Scientist: This site on a bacterial DUF2442 domain-containing protein sets acidic side chains beside a methionine-rich nonpolar patch. How does a minibinder satisfy both?

The target is MFHEIYSVTAFKVIAPYPLQICFNDHSVRSIDFRPMLRGELYGPLRSLEFFNQVRLDRETGTLVWPNGADFDPTTLHDWDKVGEAMITMARSWPEPLLDGVNEANETAIHEKNSMAL

The starting binder is MSEEERNKILREILDKEIVEWKNKVAEIEKEDPENYDEYLSILERLLELLKQRRLLAPDSEDRRWLIQYRKSRHLYQFVQLEKFIAEQEKANQ

Predicted structure:
């Protein structure tokens, strides 16, 4: 299994949630992040105010949000090939809290150490 | 006890625990390197301890382990995505 390493070198906001992203191989992708903003790690990014705090971490070549969330640059670089599958997989990630009983269950789920947040 | 004495004791306790968790990183890398779930869990605990230690005295070590954690998270997600794609291809045959 090969995980080729790519780095993000630049980005710009092109609409709410869509970003245009440049990589170290000079490729460019336009990616709508909205469908992936589910689960414990990425759910908070649904707030557009929070989403717009994204920064390029030039040391790691990744786009990072204030809660430490980022996306694998390889997945972003290969979006034309894997993006639909990523969005479909993200639909299985838990939704934000509902009042009552689900809050107790959500606490147990939040202790899970899986990246399928 | 003075605040300085308390912070020194707390720092010493944290230092020992951090070494223990660094040893757990080394152990899983050697003995079970494809257990991505457990590897991430260990790194998360280590980052929390480093955060607590930084509150007592600033240091730059947190950055190195944060980068290691992010790299491990990327690999984990890559493996999960590859498995998901393979499963979908089998279901469509």
């Amino acid at each position: 299994m090969f995980h080729e390493i790519y780095s993000v070198t630049a980005f710009k906001v092109i609409a709410p949630y869509p970003l245009q992203i440049c990589f170290n191989d000079h490729s460019v992708r336009s990616i709508d992040f909205r469908p992936m903003l589910r689960g414990e790690l990425y759910g908070p990014l649904r707030s557009l105010e929070f989403f717009n705090q994204v920064r390029l971490d030039r040391e790691t070549g990744t786009l990072v949000w204030p809660n430490g969330a980022d996306f694998d640059p390889t997945t972003l670089h290969d979006w034309d090939k894997v993006g639909e599958a990523m969005i479909t997989m993200a639909r299985s990630w838990p939704e934000p809290l509902l009042d009552g009983v689900n809050e107790a269950n959500e606490t147990a789920i939040h202790e899970k150490n899986s990246m399928a947040l | 006890m003075s605040e300085e004495e308390r912070n020194k004791i707390l720092r010493e306790i944290l230092d020992k625990e951090i070494v223990e968790w660094k040893n757990k990183v080394a152990e899983i890398e050697k003995e079970d390197p494809e257990n991505y779930d457990e590897y991430l869990s260990i790194l998360e605990r280590l980052l929390e301890l480093l955060k607590q230690r930084r509150l007592l005295a600033p240091d730059s070590e947190d950055r190195r382990w944060l980068i290691q954690y992010r790299k491990s998270r990327h690999l984990y997600q890559f493996v999960q995505l590859e498995k998901f794609i393979a499963e979908q291809e089998k279901a469509n045959q």

Colleague: Its third helix lies across both surfaces. All structures and outcomes here are computed, not measured.

Scientist: Substitutions are always in the binder. What about L40V/H74Y? L40 has no steady target contact, while H74 hydrogen-bonds to target D70 and rests against D72.

Colleague: This mutant is predicted to be strongly deleterious, with no reliable binding pose. Tyrosine may be too large for the histidine's place, though L40V could contribute.

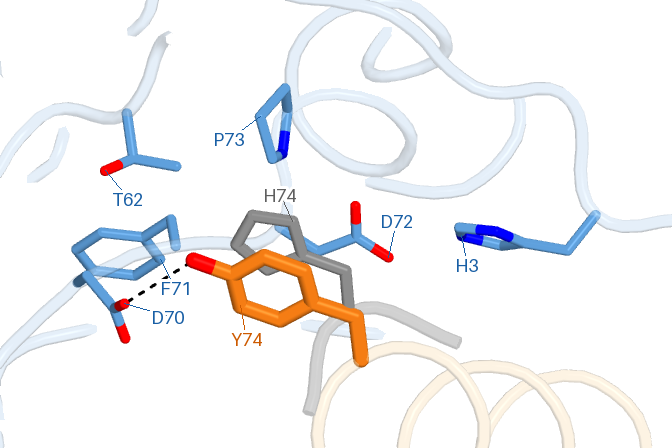
H74Y, with the old side chain gray, the new one orange, and target residues including D70 and D72 blue. The close-ups each come from a single predicted structure, whose polar contacts are dashed; the description keeps to bonds found in a majority of the models.

Scientist: And F78L/L81F? F78 covers target M1, F2 and H3, and L81 sits among target V82, A85, M86 and M89.

Colleague: It is predicted to destabilize the complex greatly, and its placement is uncertain. Both positions stay hydrophobic, so shape probably matters at one or both.

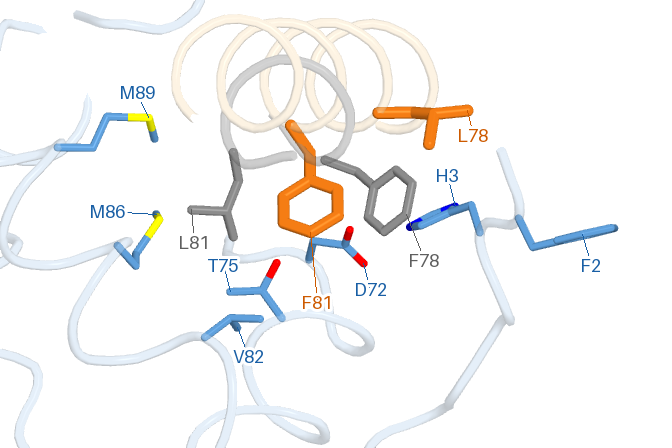
F78L/L81F overlaid on the parent's pose, near target F2, H3, V82 and M86.

Scientist: What of I67K/L75S? I67 leans on target E59 and T60, and L75 on target H3.

Colleague: It is predicted to be highly deleterious, leaving no trustworthy pose. Lysine near glutamate looks attractive, but lost nonpolar packing at either position may outweigh that.

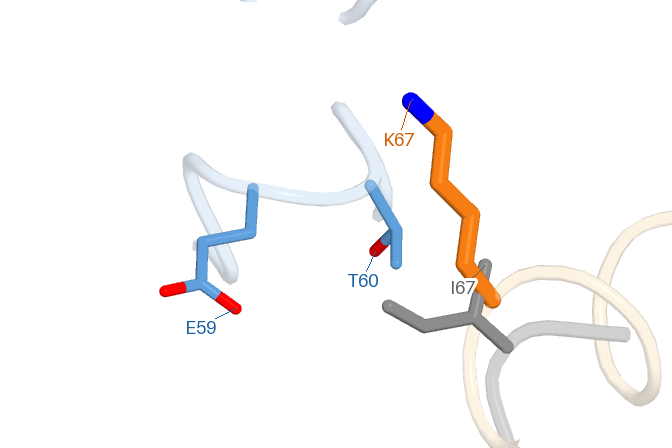
I67K beside target E59 and T60.

Scientist: How about E44Y/R70A? E44 grazes target N113, while R70 forms a salt bridge with target D57 and touches V64.

Colleague: A large destabilization is predicted, without a dependable pose. Alanine cannot make that salt bridge, a plausible cause, although the substitutions are not separated.

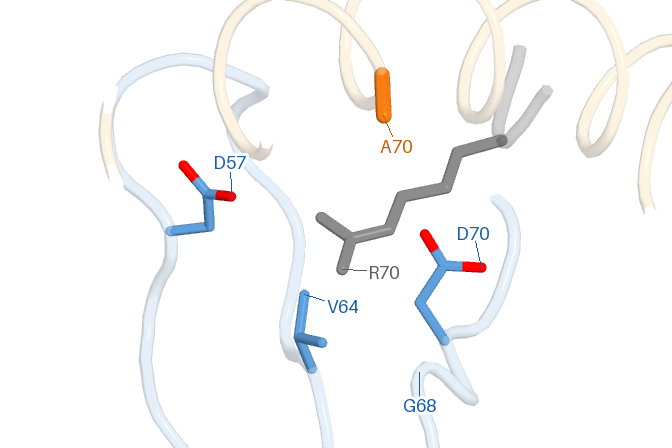
R70A overlaid on the parent's pose, near target D57 and V64.

Scientist: And R73M/F78L? R73 touches target L41, hydrogen-bonds to the G68 backbone and pairs with D70. F78 covers the target's N-terminus.

Colleague: This is predicted to be strongly deleterious, with no clear docking. Both mutants containing F78L fare badly, which suggests the ring matters without proving it.

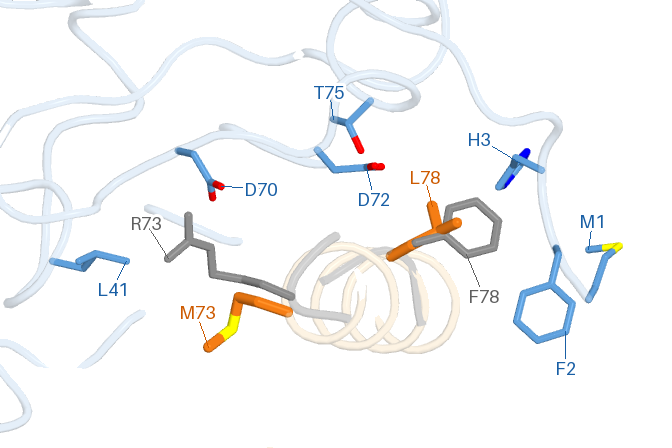
R73M/F78L with target M1, F2, H3, L41 and D70.

Scientist: What about D62F/R73L? D62 has no steady partner, and R73 has those contacts with target L41, G68 and D70.

Colleague: The pair is predicted to be beneficial and becomes the parent. The pose shifts: F62 brushes target N113 and M115, L73 meets target L117, and binder P33, Y36 and Y39 reach target M1. Binder I67 loses target T60, and R70 its bridge to target D57. New nonpolar packing may repay the lost salt bridges, but neither substitution can take sole credit.

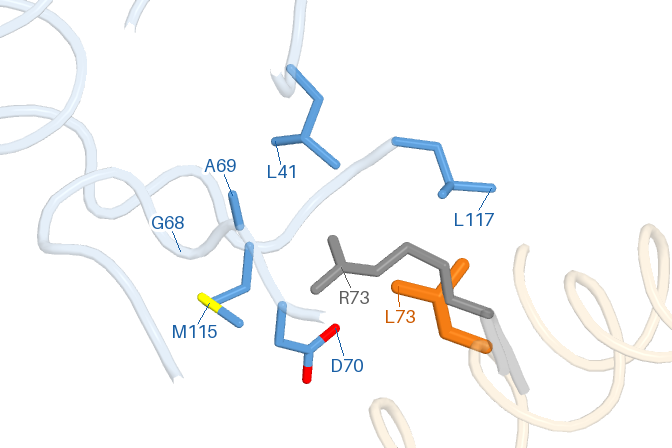
R73L with target L41, D70, M115 and L117.

Scientist: On that parent, what does R54A do? R54, in the second helix, makes no steady target contact.

Colleague: It is predicted to destabilize the complex severely, and no reliable pose emerges. The contacts do not explain this.

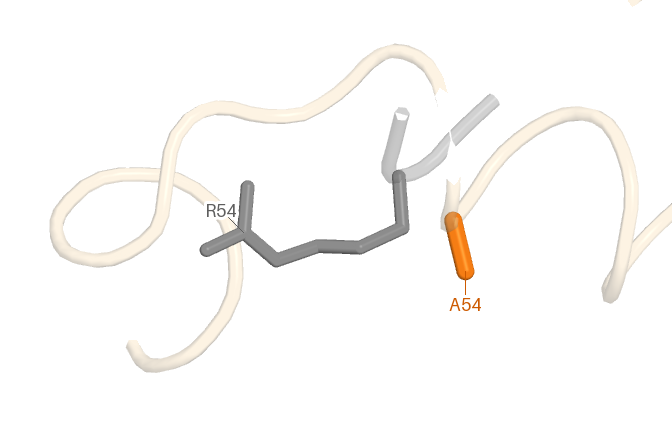
R54A overlaid on the parent's pose, with no target residue close enough to draw.

Scientist: And I67K alone? I67 now rests against target E59.

Colleague: It is predicted to be highly deleterious, with the pose unresolved. This position probably needs branched, nonpolar packing against the glutamate's carbon chain more than an opposite charge.

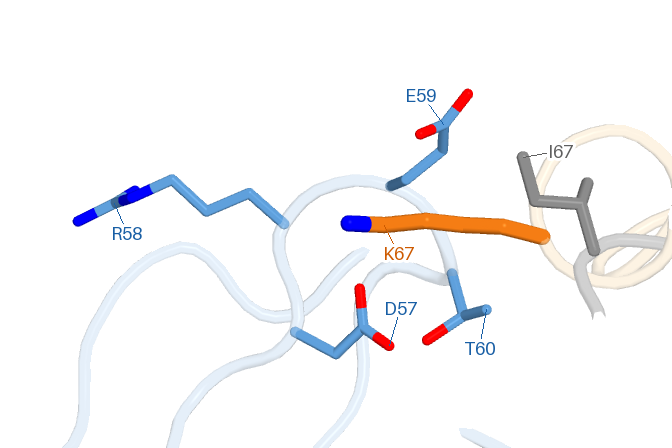
I67K overlaid on the parent's pose, near target D57, R58, E59 and T60.

Scientist: What about W65F/F78Y? W65 touches target M115, and F78 still covers target M1, F2 and H3.

Colleague: This mutant is predicted to be deleterious. F65 has no steady contact, and Y78 lies against target H3 and T74. In the shifted pose, I67 regains target T60, but binder P33 and Y39 leave target M1. Poorer coverage of either methionine may be responsible.

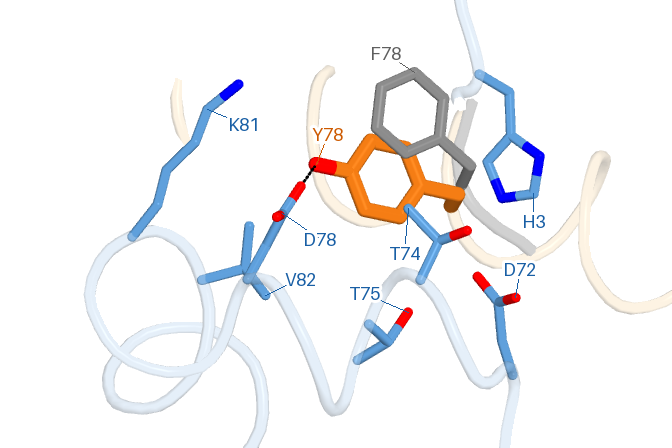
F78Y with target H3, D72, T74 and T75.

Scientist: And R63N/L81M? R63 forms salt bridges with target D57 and E59, while L81 occupies the patch around target M86.

Colleague: The pair is predicted to destabilize the complex greatly, leaving no credible pose. Asparagine lacks arginine's charge and reach, and methionine is more flexible than leucine. Either could be costly.

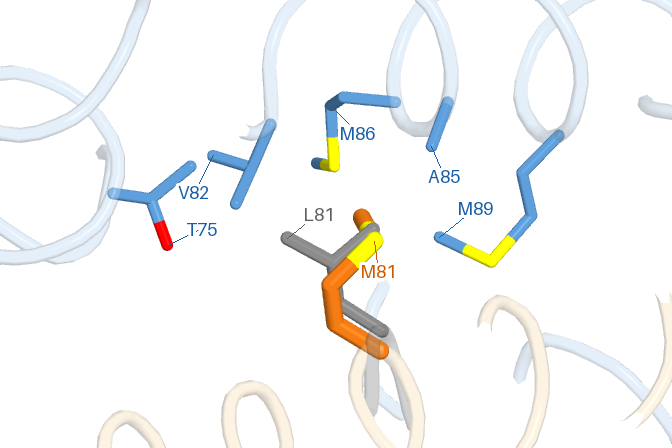
L81M among target V82, A85, M86 and M89.

Scientist: How does W65M fare, given the tryptophan's contact with target M115?

Colleague: It is predicted to be deleterious. M65 finds no steady partner, and binder R63 stops packing against target E59, though Q77 gains a hydrogen bond to the target's D72 backbone. Both smaller replacements lose M115, so tryptophan's broad ring may supply the reach.

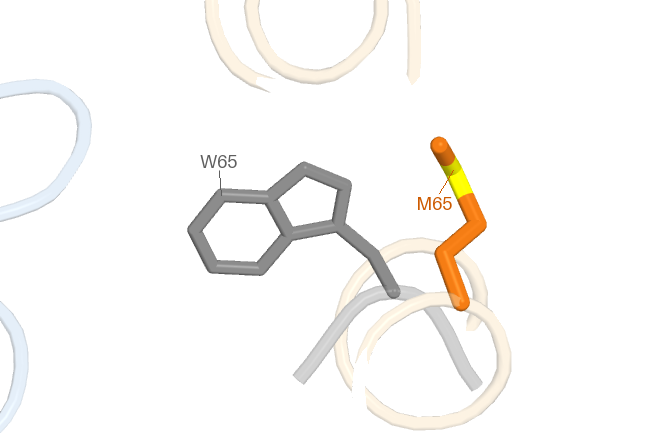
W65M with the parent overlaid on the new pose and no target residue close enough to draw.

Scientist: What about E82Q? E82 lies against target M1.

Colleague: It is predicted to stabilize the complex and is carried forward. Q82 keeps that contact, while the pose shifts and binder R70 stops packing against target D70. A neutral amide may be easier to shield from water beside methionine than a carboxylate.

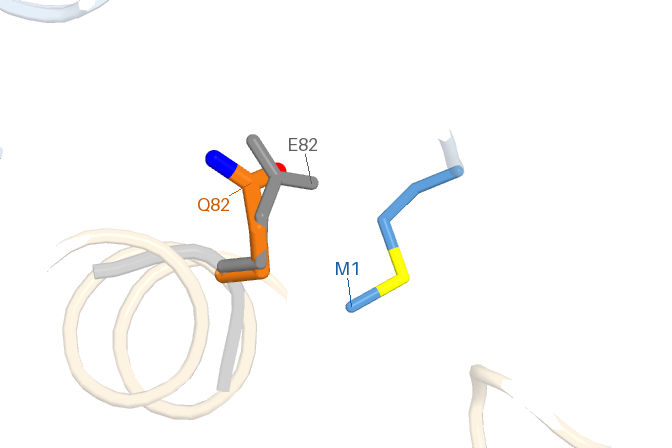
E82Q beside target M1.

Scientist: And P33Y/H74R? P33, in a loop, just brushes target M1. H74 nestles among target T62, D70, D72 and P73, hydrogen-bonding to D70.

Colleague: This is predicted to be strongly deleterious, with no reliable placement. Like tyrosine, arginine may not fit despite the nearby acids, but both replacements come with another substitution.

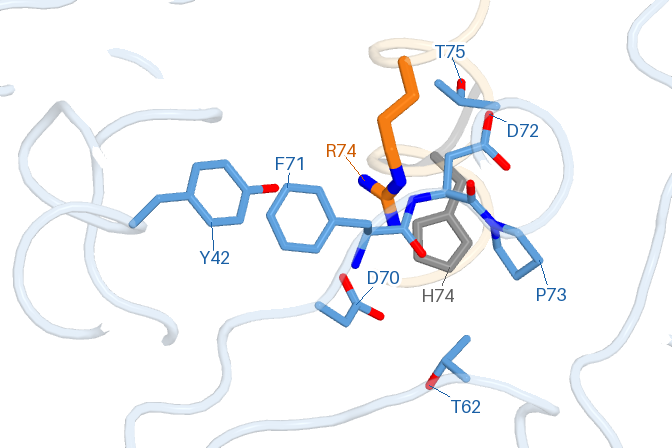
H74R overlaid on the parent's pose, near target T62, D70, D72 and P73.

Scientist: What does the reversion L73R do? L73 has no steady contact in this parent.

Colleague: It is predicted to destabilize the complex. R73 recovers target L41, the G68 backbone and the D70 salt bridge, and Q77 bonds to the target's D72 backbone. However, the pose shifts, Y36 leaves target M1, and R70 loses its own bridge to target D70. The arginines may compete for that acid.

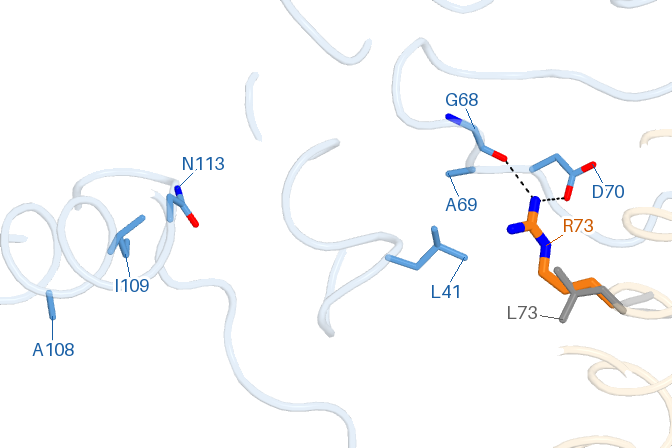
L73R with target L41, G68, D70 and I109.

Scientist: And R54A/L73R together? Neither R54 nor L73 steadily touches the target.

Colleague: The combination is predicted to be beneficial and becomes the parent. In a shifted pose, A54 grazes target I109, while R73 bonds to the target's G68 backbone and pairs with D70 and E106. Binder K51, A57 and Y69 gain target I109, K112 and E106, respectively, although R70 again loses its D70 bridge. Each substitution alone is predicted to be deleterious, R54A on an earlier parent. Perhaps alanine makes room for the target's C-terminal stretch, which pays off when R73 can hold it.

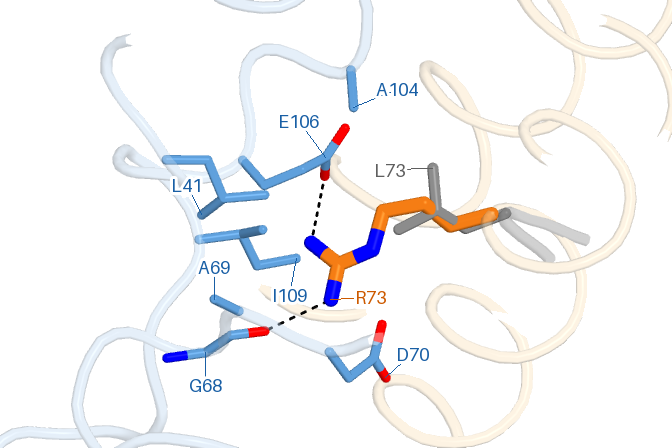
L73R with target G68, D70, E106 and I109.

Scientist: What about E38K/F78Y? E38 has no steady partner, and F78 touches target M1, F2, H3 and T74.

Colleague: It is predicted to be neutral, so the parent stays. K38 also lacks a partner, and Y78 trades target M1 for a hydrogen bond to the F2 backbone. Binder Y69 and R73 lose target E106, while Y69 gains target L117. Gains and losses seem to cancel.

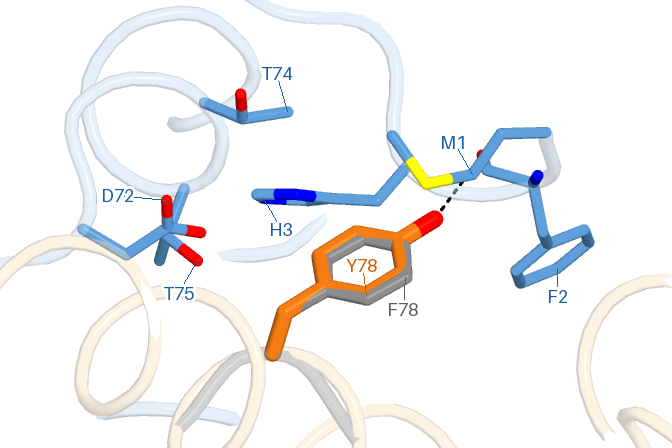
F78Y with target M1, F2, H3 and T74.

Scientist: Which design ranks best overall?

Colleague: The one carrying R54A/D62F/E82Q, with arginine back at binder position 73. These substitutions together are predicted to stabilize the complex greatly relative to the start, and the interface is modelled with confidence.

Its sequence is MSEEERNKILREILDKEIVEWKNKVAEIEKEDPENYDEYLSILERLLELLKQRALLAPDSEFRRWLIQYRKSRHLYQFVQLQKFIAEQEKANQ

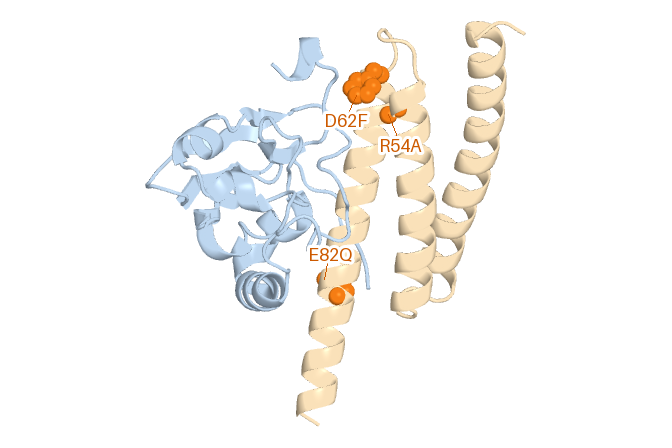
The final complex, with the target pale blue, the binder pale orange, and side chains differing from the start as orange spheres.

Scientist: So what does this target want from a binder?

Colleague: The predictions favor a helix with arginines at 63 and 70 facing target D57, another at 73 reaching target D70 and E106, histidine at 74 against target D70, and glutamine at 77 bonding to target Y42. Nonpolar binder residues complete that face: isoleucine at 67, an aromatic ring at 78 over the target's N-terminus, and L81, F84 and I85 around target A85.

They also favor neutral Q82 with Y36 and Y39 around target M1, and, toward the target's C-terminal stretch, F62 and a small residue at 54 accompanied by R73. They disfavor lysine at 67 and smaller residues at 65. Less certainly, since the evidence comes from paired substitutions, they disfavor enlarging H74, putting leucine at 78, reshaping L81, or removing the charge at 63 or 70.